# Substitutions in a nanobody against a DUF600 protein

The target is a DUF600 domain-containing protein from Pseudomonadota.

Target sequence: MTPEIEALYPEIGQELLNALPSDFRQAWATAELLDDVSGTEVFYQTQQNEYFHIYDGLDDLDDLIFNLREQFKSLKQDVWSTITVWLNEEGRFSIDFGYEDVSDLGTAGARRKDWIKKNIGEHAKINYE

Starting nanobody, numbered sequentially along the chain: QVQLQESGGGLVQAGGSLRLSCAASGTILSLRIAGWYRQAPGKEREFVAAILLQGFTIYADSVKGRFTISRDNAKNTVYLQMNSLKPEDTAVYYCAVTVRLSGSRGSDHYWGQGTQVTVSS

The two are predicted to dock like this:
């Protein structure tokens, strides 16, 4: 990784944290990207085991994720199409990339359901904003 | 301008401990985000740990429970306490900081030159 990419990791962590309530147990940020970010979403779990979704007010996080992808593009490497950022209350933090084809808008709903099943759980009741 | 100096690396047996330090000097108004990264031979540089603006700490899963990041704002110094070291922790360790410079509203990123940590089996 380059210094520019490395600098973005904790900044992404900071902006995810900024979106969360003080009592969060764990959280995810996810996005699908083609030519531009298709929308960054945040999910979080509370200490009461409730799940919430944030769709609005994520411009700074969205900009960081877009910039991260632009840095990978400048390295002329295979460029990821999906990102999952995970953070928990103990400070465990990870960023995972996917390379699947996200160009088919007709399958976007199924991809989102699969992402929720894989990362959160198929039976989680999510409170949407 | 900001300079970073890492220290505390060296050779240690598996199961041992090391404490890395990263001292920031220059025209610094405040130290904001600070972190540690590492690069093993033949591998990409990877995130290790960071301490965020409000003091919240984040760690890569591979080091959580073994490594502790901390800072001393009066000294503009960041520390990485590494316990229960394993041969796979062998790498050059880099510190990185985001600072607010005196007379500036923005933030800038600065990187150290790295310190070698070698863990023998």
């Amino acid at each position: 990784m380059t210094p520019e990419i490395e600098a973005l990791y904790p900044e992404i962590g900071q902006e995810l944290l900024n979106a969360l309530p003080s009592d969060f147990r764990q959280a995810w940020a996810t996005a699908e990207l083609l030519d531009d970010v298709s929308g960054t979403e945040v999910f979080y779990q509370t200490q009461q085991n409730e799940y919430f979704h944030i769709y609005d007010g994520l411009d700074d996080l969205d900009d960081l994720i877009f910039n991260l992808r632009e840095q990978f593009k400048s390295l002329k490497q295979d460029v990821w199409s999906t990102i999952t950022v995970w953070l928990n209350e103990e400070g465990r933090f990870s960023i995972d990339f996917g390379y699947e084809d996200v160009s088919d808008l007709g399958t976007a709903g199924a991809r989102r359901k699969d992402w929720i099943k894989k990362n959160i759980g198929e039976h989680a009741k999510i409170n949407y904003e | 301008q900001v300079q970073l100096q890492e220290s505390g690396g060296g050779l240690v047996q598996a199961g041992g401990s090391l404490r890395l330090s990263c001292a920031a000097s220059g025209t610094i108004l405040s130290l904001r985000i600070a972190g540690w990264y590492r690069q093993a031979p033949g591998k990409e540089r990877e995130f290790v740990a960071a301490i965020l603006l409000q003091g919240f700490t984040i760690y890569a899963d591979s080091v959580k429970g073994r490594f502790t990041i901390s800072r001393d704002n009066a000294k503009n110094t960041v520390y990485l306490q590494m316990n229960s070291l394993k041969p796979e922790d062998t790498a050059v360790y880099y510190c990185a900081v985001t600072v607010r410079l005196s007379g500036s509203r923005g933030s800038d990123h600065y990187w150290g030159q790295g310190t070698q940590v070698t863990v023998s089996s």

All structures and binding outcomes here are computed predictions, not measurements.

1. L52I alters a CDR2 leucine that rests against the target's Pro10 and Gln14. It likely disfavors complex formation, and strongly, so the starting nanobody remains the working design. The variant has no reliable bound structure. Isoleucine branches closer to the backbone than leucine, a shape that may fit poorly against this target helix.

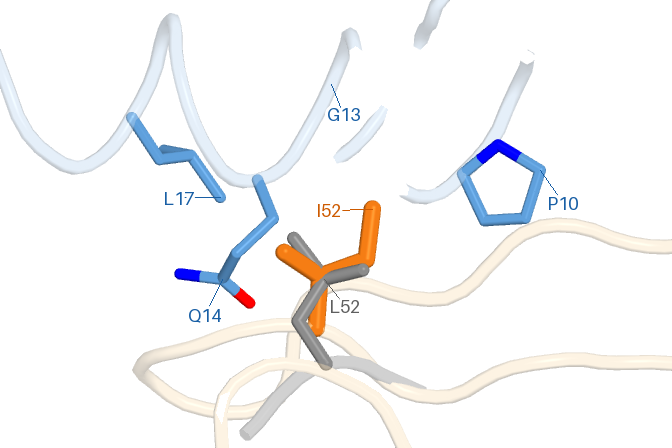
L52I beside target Pro10, Gly13, Gln14 and Leu17, with the old side chain gray, the new one orange and target residues blue. Here and below, any dashes link polar atoms that lie close in one sampled model; some don't hold up in repeat predictions, and the text doesn't count them.

2. R105K and H109I both lie in CDR3, where Arg105 has no lasting target contact and His109 touches target Ala7 and hydrogen-bonds to Glu11. Predicted binding improves, and this becomes the working design. Lys105 stays free, and Ile109 keeps only the Ala7 contact. Target Glu11 now pairs with the nanobody's Arg32 and Thr98, which may compensate, but neither substitution can be credited alone.

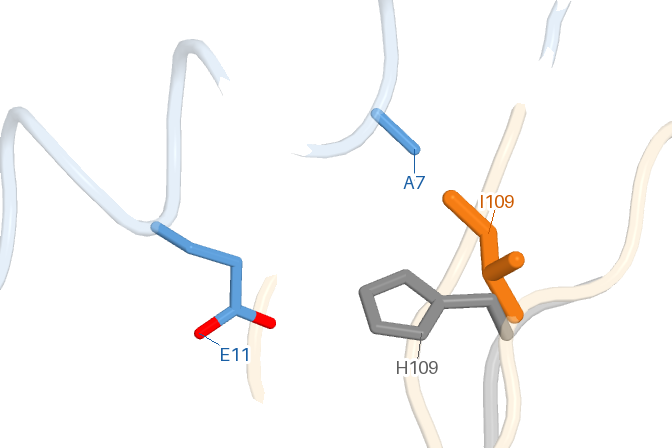
H109I beside target Ala7 and Glu11.

3. L31G in CDR1 and Q54N in CDR2 replace residues with no consistent target contact. The variant is predicted to be a much stronger binder, and both substitutions carry forward. Neither new residue engages the target, and nanobody Arg32 and Thr98 lose their bonds to target Glu11. The contacts do not explain the gain.

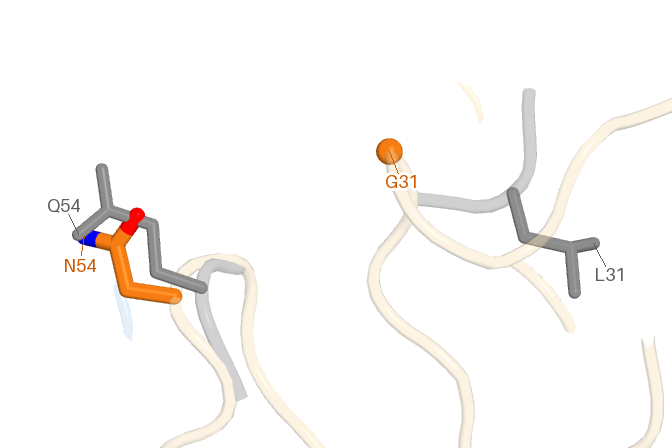
L31G and Q54N, with no target residue near enough to draw.

4. I33V, S104R and S107R come together. Nanobody Ile33 lies against target Glu11 and Gln14, Ser104 grazes Asp60 and Asp63, and Ser107 hydrogen-bonds to Glu11. Modelled binding deteriorates sharply, and the variant is dropped. Yet Val33 adds target Pro10, Arg104 forms salt bridges with target Asp62 and Asp63, and Arg107 forms one with target Glu11, which loses its bridge to nanobody Arg100. Desolvating and ordering long charged side chains may cost more than these bridges return, though no substitution is isolated.

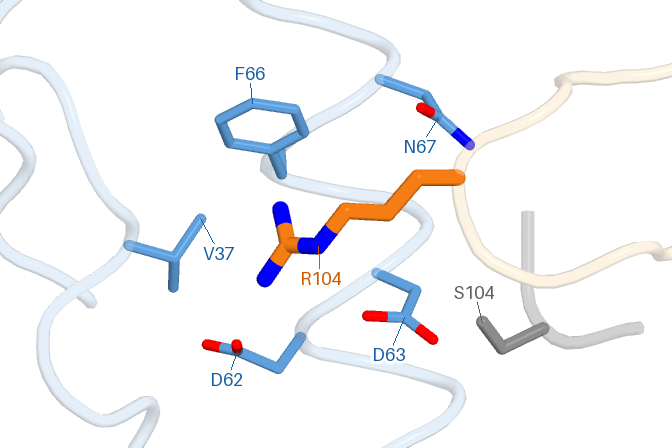
S104R near target Asp62, Asp63 and Phe66, with the old binder laid onto the new pose.

5. L52H and L53I change neighbors in CDR2. Leu52 touches target Pro10 and Gln14, while Leu53 leans on Gln14 and hydrogen-bonds to it through the backbone. The predicted verdict is strongly unfavorable, and neither is kept. The variant cannot be placed reliably on the target. Polar histidine may be a poor match for a site suited to leucine, although L53I could contribute.

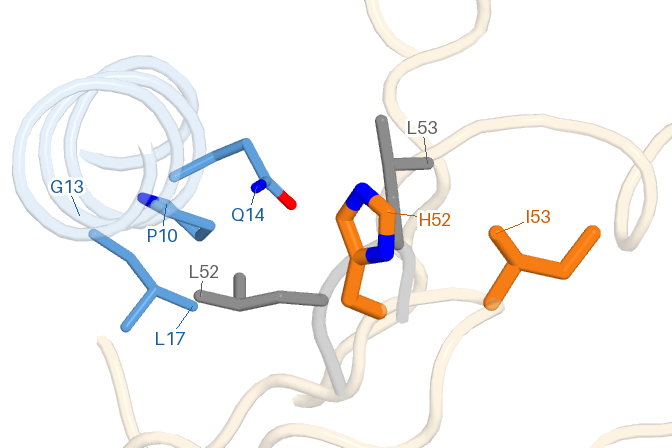
L52H and L53I near target Pro10, Gly13, Gln14 and Leu17, overlaid on the earlier design's pose.

6. L53R and S104T replace the leucine on target Gln14 and the serine that skims target Asp60 and Asp63. The variant is predicted to be roughly affinity-preserving, so the working design stands. Arg53 retains the Gln14 contacts and adds a salt bridge to target Glu11, while Thr104 has no regular partner. Nanobody Arg100 loses its bridges to target Glu11 and Glu15, so gains and losses may cancel.

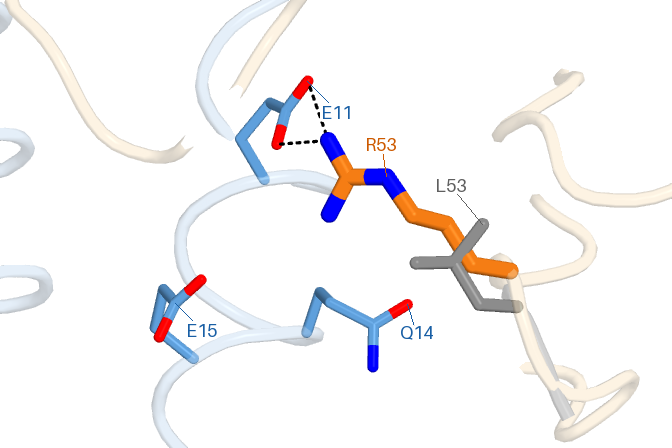
L53R beside target Glu11, Gln14 and Glu15.

7. I33V and S104D shorten the isoleucine on target Glu11 and Gln14 and replace the serine near target Asp60 and Asp63. The pair likely disfavors complex formation and is set aside. Val33 again adds target Pro10, Asp104 finds no stable partner, and nanobody Ser107 loses its hydrogen bond to Glu11. Although nanobody Lys105 gains a bridge to Asp63, a negative charge near this acidic patch, the smaller valine, or both may be costly.

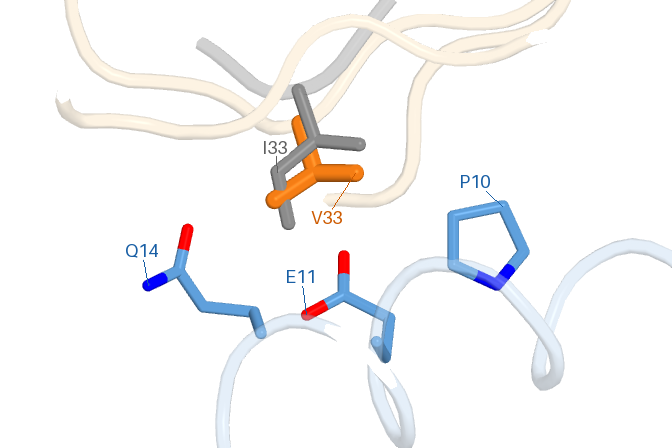
I33V beside target Pro10, Glu11 and Gln14.

8. L52I is now made in the current working design, where Leu52 still meets target Pro10 and Gln14. Relative to that design, computed binding deteriorates greatly, and leucine stays. Ile52 keeps both contacts and also reaches target Leu17, so lost contacts are not the explanation. The same result in two backgrounds suggests that side-chain shape matters here.

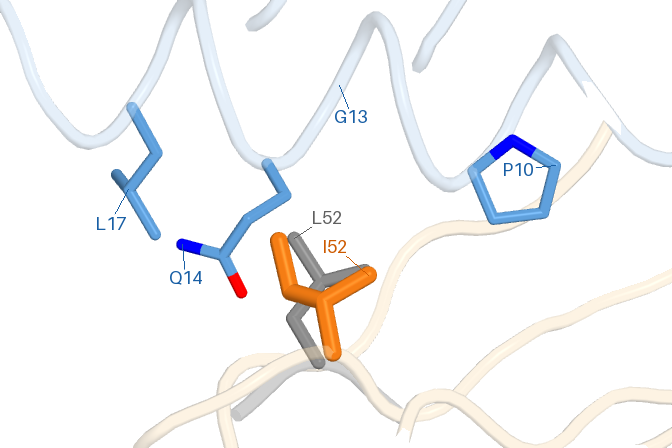
L52I with target Pro10, Gly13, Gln14 and Leu17.

9. I109H returns histidine to a position where isoleucine touches target Ala7. The variant is expected to be a stronger binder and becomes the working design. His109 keeps Ala7 and regains the hydrogen bond to target Glu11. Elsewhere, nanobody Phe47 meets target Phe93, and nanobody Arg100 gives up its Glu11 bridge. A ring that both packs and hydrogen-bonds probably suits this site. The gain in variant 2 may therefore have come from R105K or depended on that background.

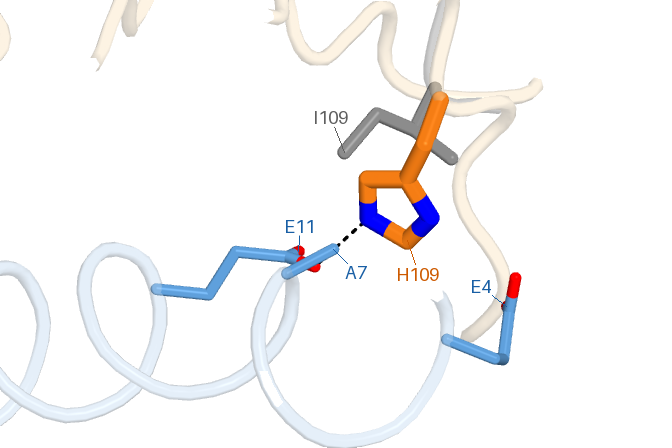
I109H beside target Glu4, Ala7 and Glu11.

10. I33T and F56I alter the isoleucine on target Pro10, Glu11 and Gln14 and the phenylalanine among target Leu17, Phe24, Leu87 and Gly91. Predicted binding falls steeply, and both are discarded. No dependable complex emerges. Losing the aromatic ring may underfill a hydrophobic patch, while threonine offers less nonpolar surface, but their effects cannot be separated.

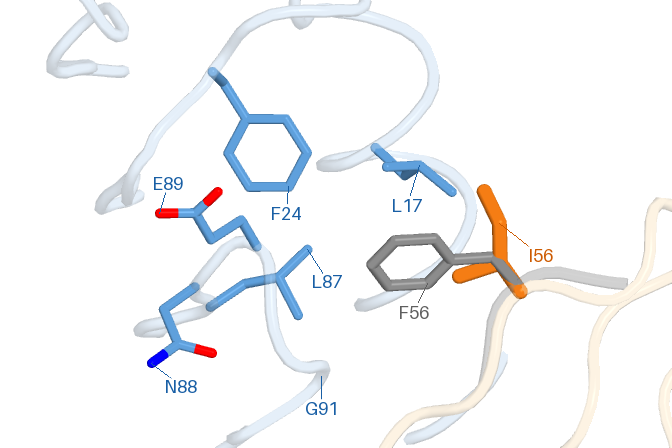
F56I near target Leu17, Phe24, Leu87 and Gly91, overlaid on the earlier design's pose.

11. L52Y and Y59L change the leucine on target Pro10 and Gln14 and the tyrosine whose backbone pairs with that of target Gly91 and Phe93. The computed verdict is heavily unfavorable, leaving the working design unchanged. The bound arrangement is uncertain. Tyrosine may be too bulky at 52, and although leucine at 59 could make the same backbone bonds, it might support the strand less well.

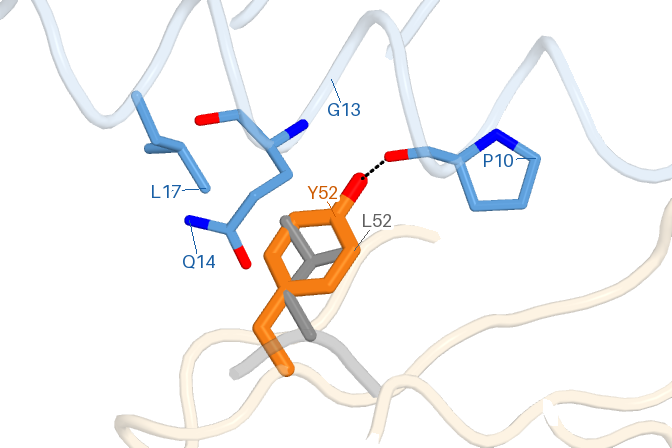
L52Y beside target Pro10, Gly13, Gln14 and Leu17.

12. A34T, L53R and V99I span the three CDRs. Of the old residues, only Leu53 consistently touches the target, at Gln14. The variant is predicted to be affinity-enhancing, and all three carry forward. Arg53 preserves the Gln14 contacts and forms a salt bridge with target Glu15, while Thr34 and Ile99 remain off the interface. Nanobody Arg45 gains a backbone hydrogen bond to target Met1, and His109 settles against target Glu11. The new bridge plausibly helps, but L53R brought no net gain in variant 6, so its companions or the background may matter.

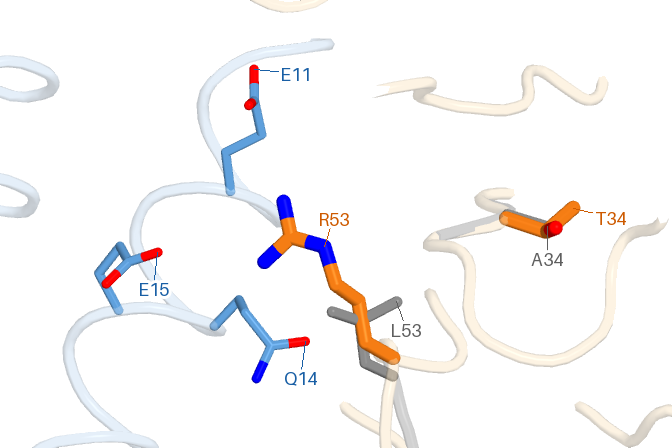
L53R and A34T with target Glu11, Gln14 and Glu15.

13. A50L enlarges a CDR2 alanine that sits against target Pro10. It likely disfavors complex formation by a wide margin and is not kept. The nanobody shifts, Leu50 has no lasting contact, and framework contacts with target Met1 and Ala7 disappear. There is probably room for only a small side chain here.

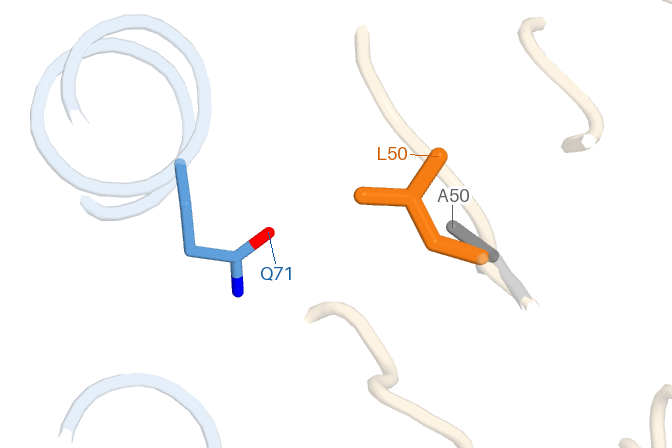
A50L near target Gln71, with the old binder laid onto the new pose.

14. L52I, R53P and F56Y all fall in CDR2. Leu52 meets target Pro10 and Gln14, Arg53 engages Gln14 and Glu15, and Phe56 covers Leu17, Phe24 and Gly91. Relative to the working design, modelled binding deteriorates severely, and none is retained. No trustworthy pose results. L52I alone could account for this, but proline also removes a charge and a backbone NH, and tyrosine brings a hydroxyl to a nonpolar patch.

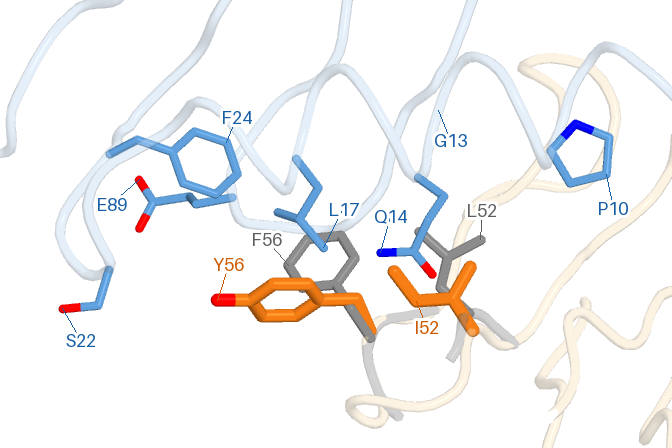
F56Y and L52I near target Pro10, Gln14, Leu17 and Phe24, overlaid on the earlier design's pose.

15. L52I and F56S replace the leucine on target Pro10 and Gln14 and the ring on target Leu17, Phe24 and Gly91. The variant is predicted to be a far weaker binder and is dropped. Its placement is unresolved. Serine probably leaves the hydrophobic patch uncovered, though L52I obscures its share of the loss.

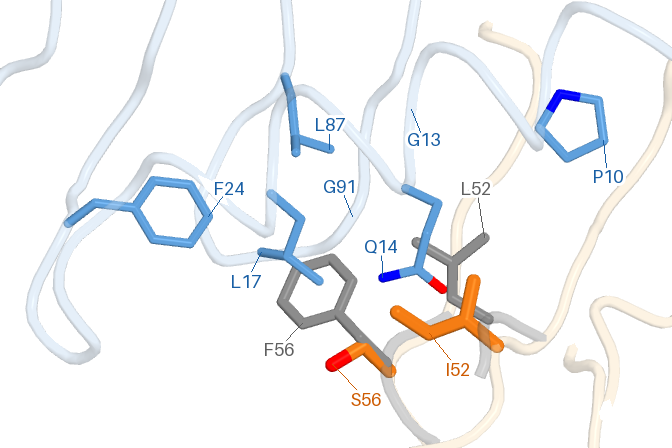
F56S and L52I near target Pro10, Gln14, Leu17, Phe24 and Gly91, overlaid on the earlier design's pose.

16. R100P replaces a CDR3 arginine that only brushes target Glu15. Predicted binding holds about steady, and the working design keeps arginine. Pro100 makes no regular contact, and nanobody His109 no longer packs against target Glu11. Arg100 appears to contribute little in this background.

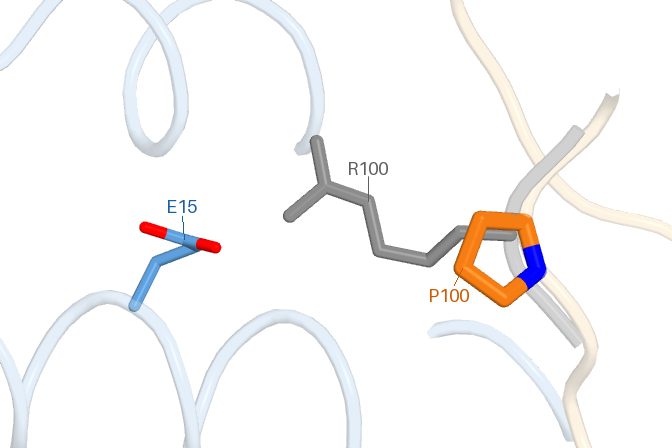
R100P beside target Glu15.

17. R53Q and I58N change the arginine on target Gln14 and Glu15 and the isoleucine touching target Pro10 and Phe93. The predicted verdict is strongly unfavorable, and both are rejected. No reliable complex is available to inspect. Glutamine cannot form the salt bridge, and asparagine puts a polar amide between nonpolar rings, so either could contribute.

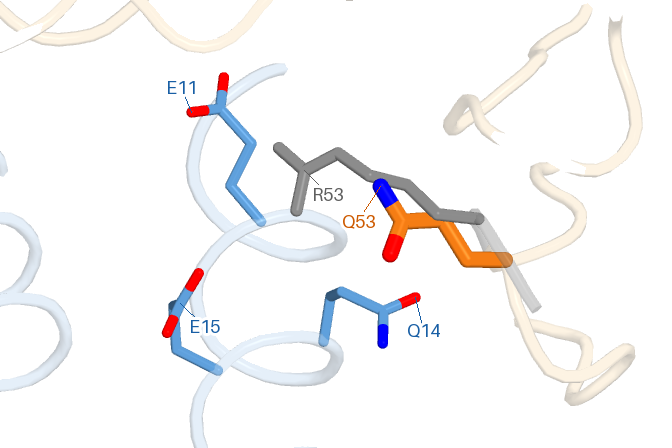
R53Q beside target Glu11, Gln14 and Glu15.

18. I58T and R100I alter the isoleucine on target Pro10 and Phe93 and the arginine at the edge of target Glu15. The variant is computed to be sharply affinity-lowering, and the working design stays. Its binding mode is undefined. Since position 100 tolerates proline, the smaller, more polar Thr58 is the likelier cause, though it is not tested alone.

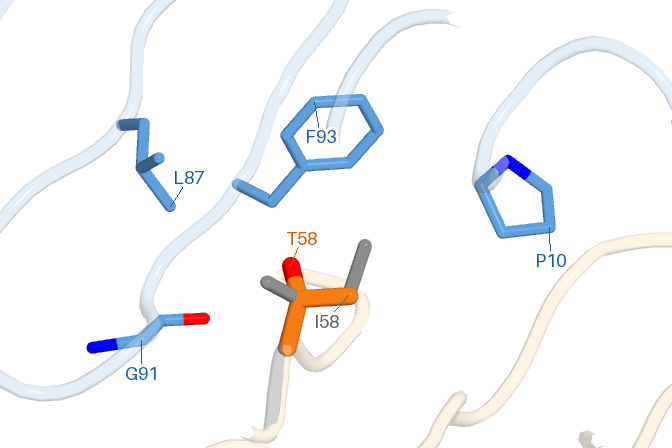
I58T near target Pro10, Leu87, Gly91 and Phe93, overlaid on the earlier design's pose.

The best design overall is variant 12, which carries L31G, A34T, L53R, Q54N, V99I and R105K. It is predicted to bind far better than the starting nanobody, with a confidently modelled interface.

Final sequence: QVQLQESGGGLVQAGGSLRLSCAASGTILSGRITGWYRQAPGKEREFVAAILRNGFTIYADSVKGRFTISRDNAKNTVYLQMNSLKPEDTAVYYCAVTIRLSGSKGSDHYWGQGTQVTVSS

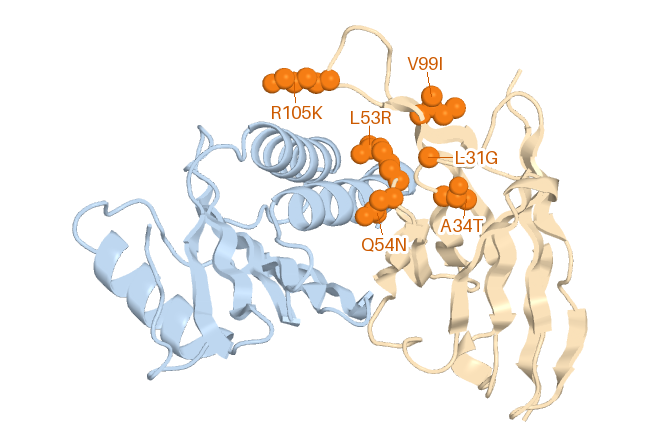
The whole final complex, with the target pale blue, the binder pale orange and side chains that differ from the start as orange spheres.

The predictions favor a binder whose CDR2 fits closely against the target helix bearing Pro10 and Gln14 and the nearby strand. That means a small alanine at 50 and leucine at 52, the positions where single substitutions do clear predicted harm. Combined substitutions also suggest keeping aromatic Phe56 on target Leu17 and Phe24, nonpolar Ile58 on target Pro10 and Phe93, and Ile33 of CDR1 against the helix. Nanobody Tyr59 pairs its backbone with the target strand. Framework contacts, including Asp61 with target Arg92, extend the interface but are untested.

Around this core, the predictions favor selected polar partners for the target's acids, most clearly His109 for Glu11. Nanobody Arg53 and Lys105 reach target Glu15 and Asp63, though their individual value is uncertain, as is that of the retained loop substitutions outside the interface. The predictions argue against bulk at 50, isoleucine at 52, and probably smaller or more polar residues at 33, 56 and 58. Extra salt bridges alone are no guarantee of better predicted binding.